Design review: a minibinder against a bacterial MurNAc-LAA domain-containing protein

Target sequence, possibly a single domain of the protein: MLCPQGDSKVAGRTTPDGAERGVTRLWAEQIKKALEENNPNIRVVFSHNLGEHIGQKEKANFANRLQINLFISLLCYTTDNLSISLYCYGNKNSCMMVQPKKLSFCPYNLAYTFSASITPQYTNLIYNNFLHNPQLKNIAIQQPIYAPLNCLMGIKAPAIAIEAGLKQSQDWRYYVRAVTEALHSLMEQLL

Starting binder, 87 residues: SEPDIKSTEDLRQQLKDQADEMKRVFGIPKDVPLDFDSIPLPKELPLKEGELISVDAKLAEGVDINIDIKREDGEIRVVVFQGASDN

In silico complex, binder last:
Amino acid sequence: MLCPQGDSKVAGRTTPDGAERGVTRLWAEQIKKALEENNPNIRVVFSHNLGEHIGQKEKANFANRLQINLFISLLCYTTDNLSISLYCYGNKNSCMMVQPKKLSFCPYNLAYTFSASITPQYTNLIYNNFLHNPQLKNIAIQQPIYAPLNCLMGIKAPAIAIEAGLKQSQDWRYYVRAVTEALHSLMEQLL
Amino acid sequence: SEPDIKSTEDLRQQLKDQADEMKRVFGIPKDVPLDFDSIPLPKELPLKEGELISVDAKLAEGVDINIDIKREDGEIRVVVFQGASDN
């Protein structure tokens, strides 16, 4: 699932191309097109339709109901230098759901523990793909950050946020191929 | 050792028996009544190893859950996920 930040009620941050919600949608649409054209076994679903509003609760419930293989949140903002950052949902002090109970209760903020061993592996694969991608050679590539981001909260599947720092109009286009290649490579290793 | 979950009736009863634990973990006040009988549980639990059935339910106003029922190592394992608040 791709989740572009922002919707009909949430404009998001400022970018060189206007509000974040418009730019993340264009970015997500190009990534979906490229992924599905390159591999017919990959299906991309958006978290919400164009012109809709979806709260994080409804988004997380939707992602969990569909039993998706991977959740990717897309974010962008204005910065002085082009950059790309990876985020995972994590809380080092959170209780883990690894105990072999027959019936257990997982609060919303601990849903990420369902994929706790997998999400870091996927994030590192994406990160290493970015580091070796010639399309990103002049772009700052941040080490993965573990934080309780609201856009990733409540999701059982591996959930990763990709955030692009944009300097000038149309800069979001620099990331389409690189992100597509990283996600395609990851999805091929899942097969 | 926990009781085995052998049927849908066993699962529903174990949910009822652990209602106070659920309220504690999810931060639900003890005086909020929960409706476990309305949960649309499957007629039969998963039969195949690794088979997963997922069910959405509303236990009370503002108390939404998702229940994953999976057969692992020949046993039924159940995880109840708390629904998100928009607040």

The site centers on the target strand running from L103 to C106. The binder's third strand pairs with it through backbone hydrogen bonds from V78, V80 and Q82, while the binder's first helix covers target L103 and F105. Around this core, target K102, K156 and R65 form salt bridges with acidic binder residues. All structures and binding outcomes described here are computed predictions, not laboratory measurements. Each step edits the incumbent, meaning the best design so far.

Step 1 is F26L, in the first helix, where the phenylalanine rests against target F105, C106 and P107. Once it is introduced, the predicted interaction persists essentially unaltered, and the incumbent stays. Leucine reaches the same residues, although binder V25 loses touch with target P107. The aromatic ring appears dispensable.

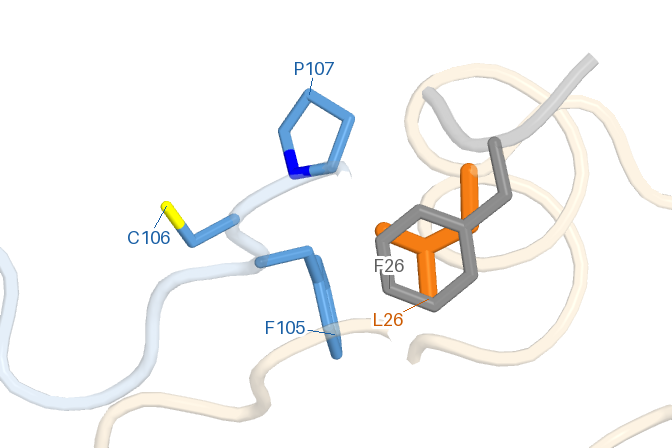
F26L beside target F105, C106 and P107, with the old side chain gray, the new one orange and target residues blue. Here and below, any dashes link polar atoms that lie close in one sampled model; the text goes by what most predictions agree on, which may be fewer bonds.

Step 2, D4I, replaces a loop aspartate that forms a salt bridge with target K102. Relative to the incumbent, modelled binding is about the same, and the edit is dropped. Isoleucine only grazes the lysine, which suggests the bridge adds little, as is common for exposed charge pairs.

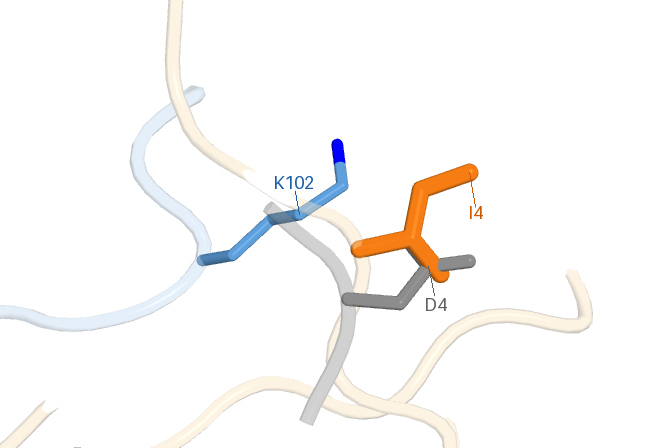
D4I shown with target K102.

Step 3 is V25W+D64N+I76R+F81Y. Binder V25 touches target F105 and P107, and binder F81 lies against target C106, A111, F114 and K156. Binder I76 brushes target K102, while binder D64 has no stable contact. Together the edits give a predicted affinity that is roughly conserved, and none is kept. The new residues repeat the old contacts, and binder E21 gains a salt bridge to target K101. The added bulk seems to find no new surface, though opposing effects could cancel.

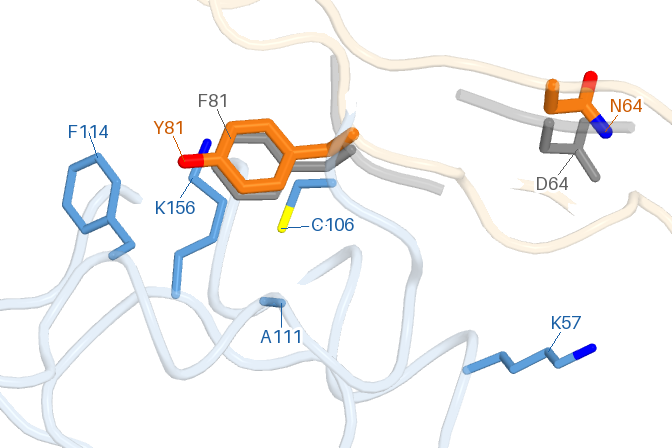
F81Y and D64N, with target K57, C106, A111, F114 and K156.

Step 4, D4W, returns to the aspartate paired with target K102. When it enters the incumbent, computed binding is left essentially unchanged, so aspartate stays. Tryptophan lies against target K102 and L103, and binder Q18 also reaches that leucine, but binder E2 loses its hold on target K101 and K102. The gains may simply offset the losses.

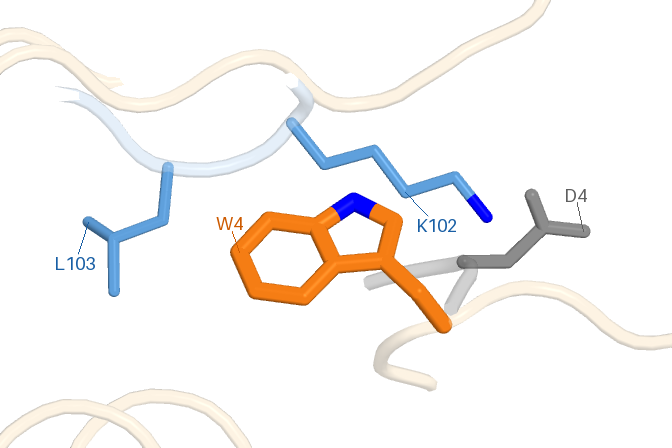
D4W beside target K102 and L103.

Step 5, E75Y, alters a third-strand glutamate that also pairs with target K102. The bottom line is that predicted binding is little affected, and the edit is set aside. Tyrosine packs against the lysine, and binder R77 loses its hydrogen bond to the backbone of target K101. Packing can apparently stand in for charge here.

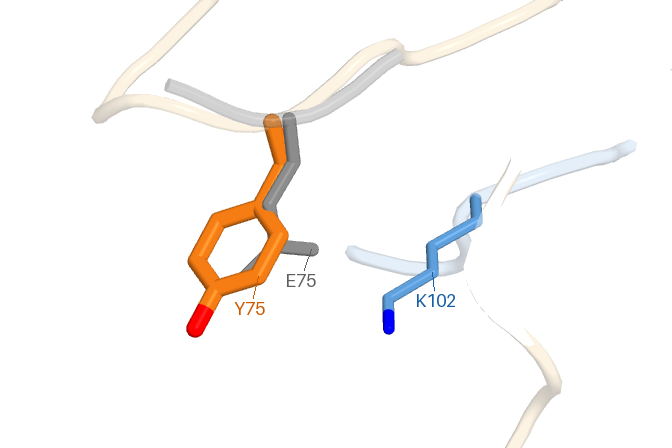
E75Y next to target K102.

Step 6 is E2L. This loop glutamate touches target K101 and K102 and hydrogen bonds to the latter's backbone. Once leucine is in place, the modelled interaction holds about level, and the incumbent remains. Binder L2 and Q18 now meet target L103, and binder R77 trades its bond to target K101 for contact with target P100. Binder I5 leaves target K102. The contacts seem to rearrange without net benefit.

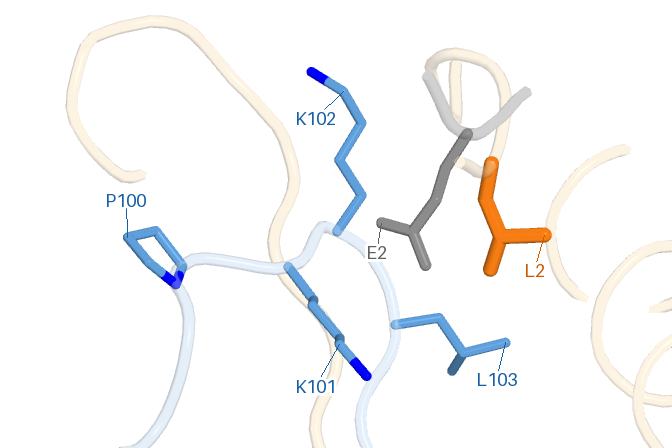
E2L with target P100, K101, K102 and L103.

Step 7 is Q18R+F26L+D64F+A84L. In the helix, binder Q18 touches target F105, and binder F26 spans target F105 to P107. Binder D64 has no steady partner, and loop residue A84 sits against target K57 and Y108, with a backbone hydrogen bond to the lysine. Relative to the incumbent, predicted binding improves, and all four edits carry forward.

Binder R18 lies along target L103 and F105 and hydrogen bonds to the L103 backbone. Binder V79 gains target F114, binder F81 gains target Y108, and binder E2 also bonds to the target L103 backbone. Binder L26 gives up target P107, binder L84 retains only packing with target K57, and binder F64 finds no partner. Arginine's long stem and polar tip plausibly suit a hydrophobic strand with exposed backbone, but no single edit can take the credit.

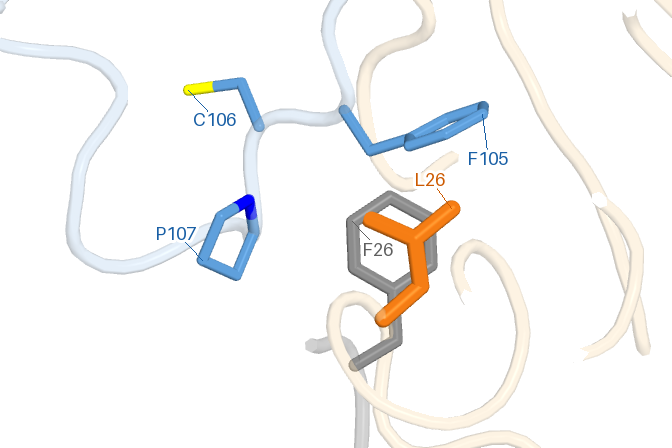
F26L against target F105, C106 and P107.

Step 8 is D4G+Q14L+L26Y+N87Y. Beforehand, binder D4 pairs with target K102, binder Q14 skims target L103, and binder L26 touches target F105 and C106. The binder's terminal N87 makes backbone hydrogen bonds to target N61 and R65. When these edits enter the incumbent, predicted binding is weakened, and they are discarded.

Binder L14 settles against target L103, and binder Y26 adds target P107 and a bond to the C106 backbone. However, the salt bridge and terminal hydrogen bonds disappear, as does the packing just gained by binder V79 and F81. These losses may outweigh the gains, but the cause is not isolated.

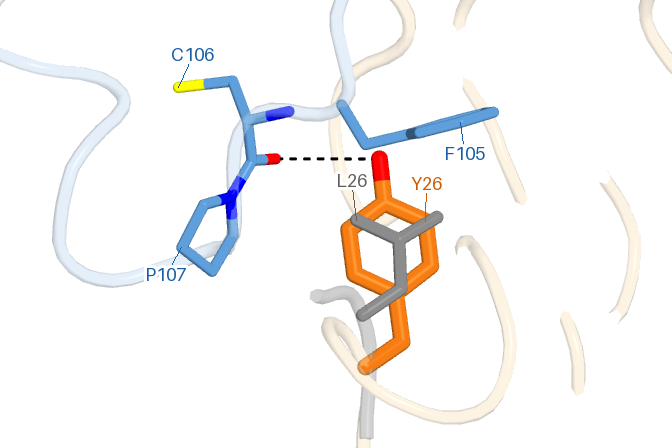
L26Y with target F105, C106 and P107.

Step 9, M22I, changes a helix methionine that rests on target F105. The verdict is poorer predicted binding, so methionine stays. Isoleucine still touches the ring, but binder L26 comes away from target F105 and C106. A shorter side chain, branched near the backbone, may seat the helix less well than flexible methionine.

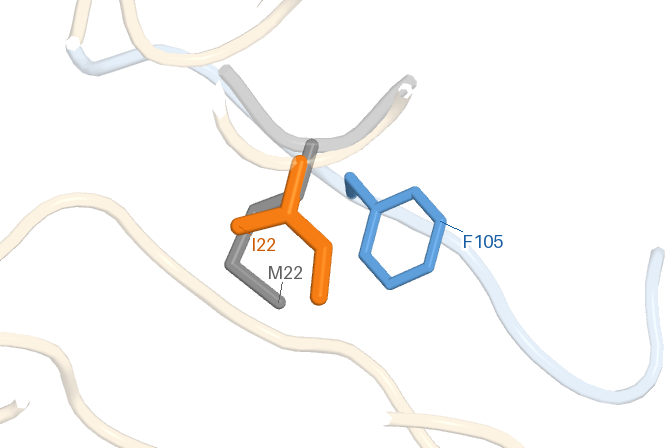
M22I beside target F105.

Step 10, L15I, changes a helix leucine in contact with target L103. Once it is introduced, the predicted interaction strengthens, and this design becomes the incumbent. Isoleucine touches the same residue, so the contacts do not explain the gain. A subtly better fit is possible.

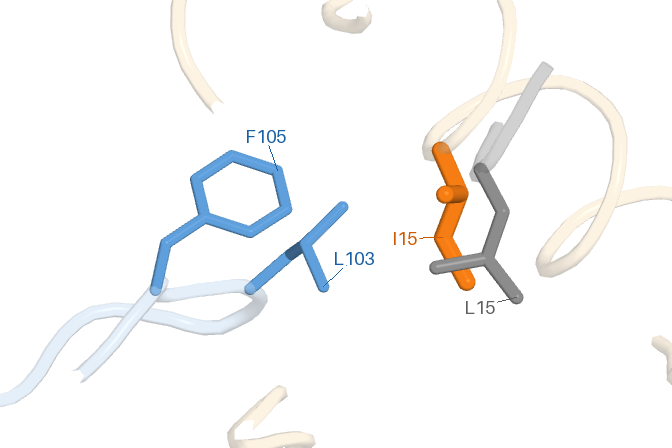
L15I with target L103 and F105.

Step 11 is N87T, at a terminus that has no steady target contact in the current incumbent. Relative to that design, computed binding is about unchanged, and asparagine remains. Threonine grazes target R65, and binder D56 forms a salt bridge with that arginine. These peripheral contacts appear to be worth little.

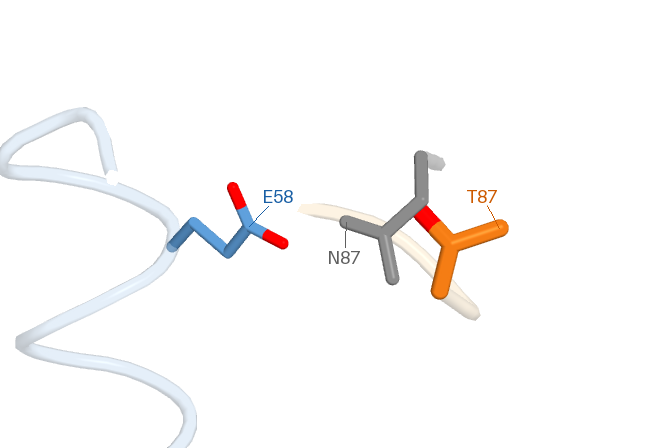
N87T shown with target E58.

Step 12, E2D, shortens the glutamate that touches target K101 and K102 and bonds to the K102 backbone. The edit gives an expected affinity that is broadly conserved, and it is not adopted. Aspartate keeps those contacts and adds a hydrogen bond from its own backbone to target K102. With leucine also tolerated, this position looks permissive.

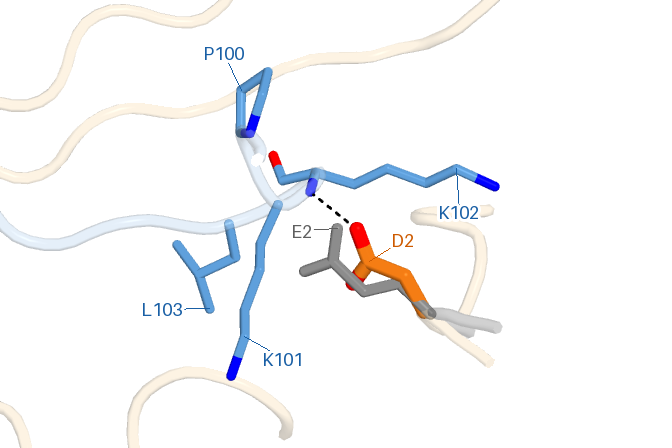
E2D alongside target P100, K101, K102 and L103.

Step 13, G83M, replaces a loop glycine just past the third strand that scarcely reaches target N61. When it enters the incumbent, predicted binding is greatly improved, and the edit is kept. Methionine itself still only brushes that asparagine. However, the backbone of binder L84 now bonds to target N61, and binder D86 meets target G55 and bonds to the backbone of target K57. The benefit is probably indirect: replacing flexible glycine may steady the loop in a shape that engages its neighbors.

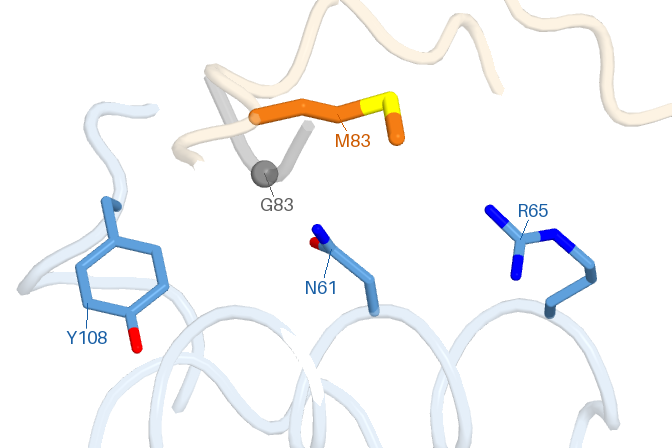
G83M with target N61, R65 and Y108.

Step 14 is L26M, where the leucine currently contacts target F105, C106 and P107. On balance, modelled binding is unaffected, and leucine stays. Methionine makes only glancing contact with target F105 and C106. Close packing here therefore seems optional, and its loss is unlikely to be the whole explanation for step 9.

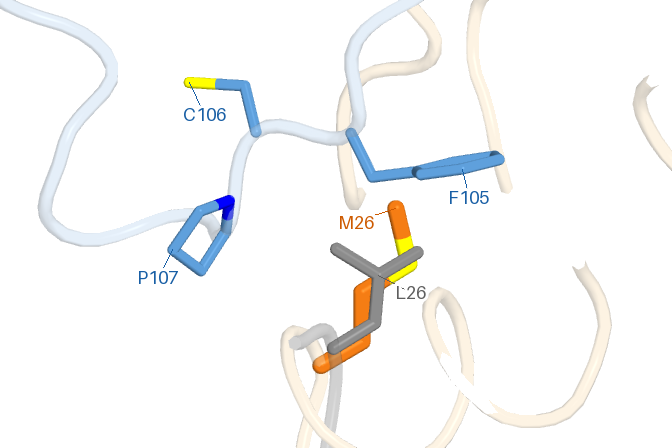
L26M beside target F105, C106 and P107.

Step 15, R77Y, replaces a third-strand arginine that hydrogen bonds to the backbone of target K101. Once it is introduced, the predicted interaction weakens sharply, and the incumbent stands. The variant cannot be placed reliably on the target, so its contacts are unknown. The same bond vanishes harmlessly in steps 5 and 6, which points instead to a need for arginine's charge or reach, or to a poor fit for tyrosine.

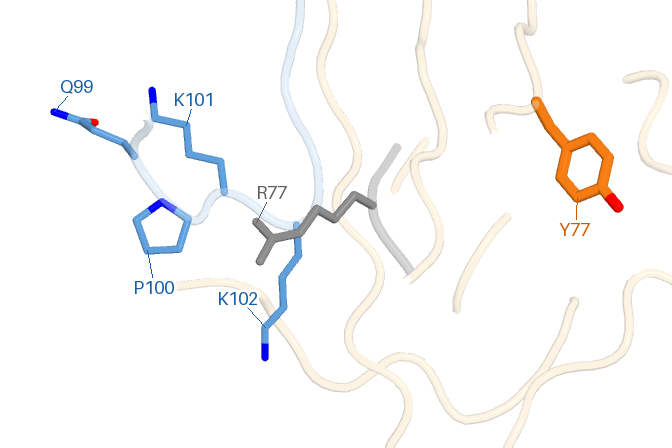
R77Y laid onto the earlier design's pose, with target Q99, P100, K101 and K102.

The best design is the one from step 13, carrying L15I+Q18R+F26L+D64F+G83M+A84L. It is predicted to bind far better than the start, and its interface is modelled with confidence.

Final sequence: SEPDIKSTEDLRQQIKDRADEMKRVLGIPKDVPLDFDSIPLPKELPLKEGELISVDAKLAEGVFINIDIKREDGEIRVVVFQMLSDN

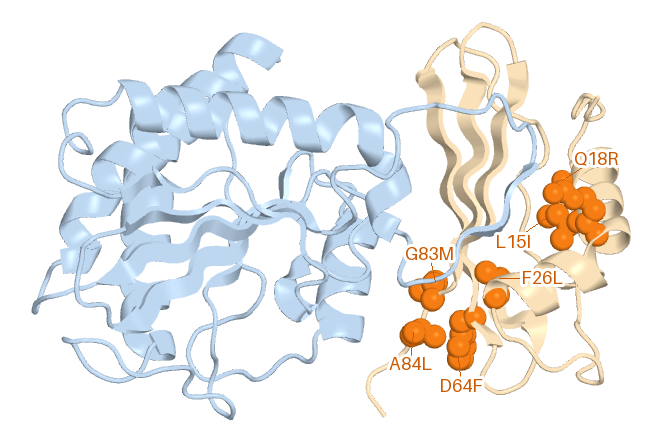
The whole final complex, with the target pale blue, the binder pale orange and side chains that differ from the start as orange spheres.

The predictions favor a binder whose V78, V80 and Q82 pair with the backbone of target K102, S104 and C106, with an aromatic residue at binder position 81 against target A111 and F114. Over target L103 and F105, they favor a helix with isoleucine at 15 and methionine at 22. Arginine at 18 fits there too, though it is supported only as part of a group. Beyond the strand, they strongly prefer methionine to glycine at binder position 83, with the following loop engaging target G55, K57 and N61.

Binder positions 2, 4, 26, 75 and 87 accept the single edits tried, and reworking contacts around target K102 brings no predicted gain. The changes to avoid are isoleucine at 22, the combination D4G+Q14L+L26Y+N87Y and, above all, tyrosine in place of binder R77.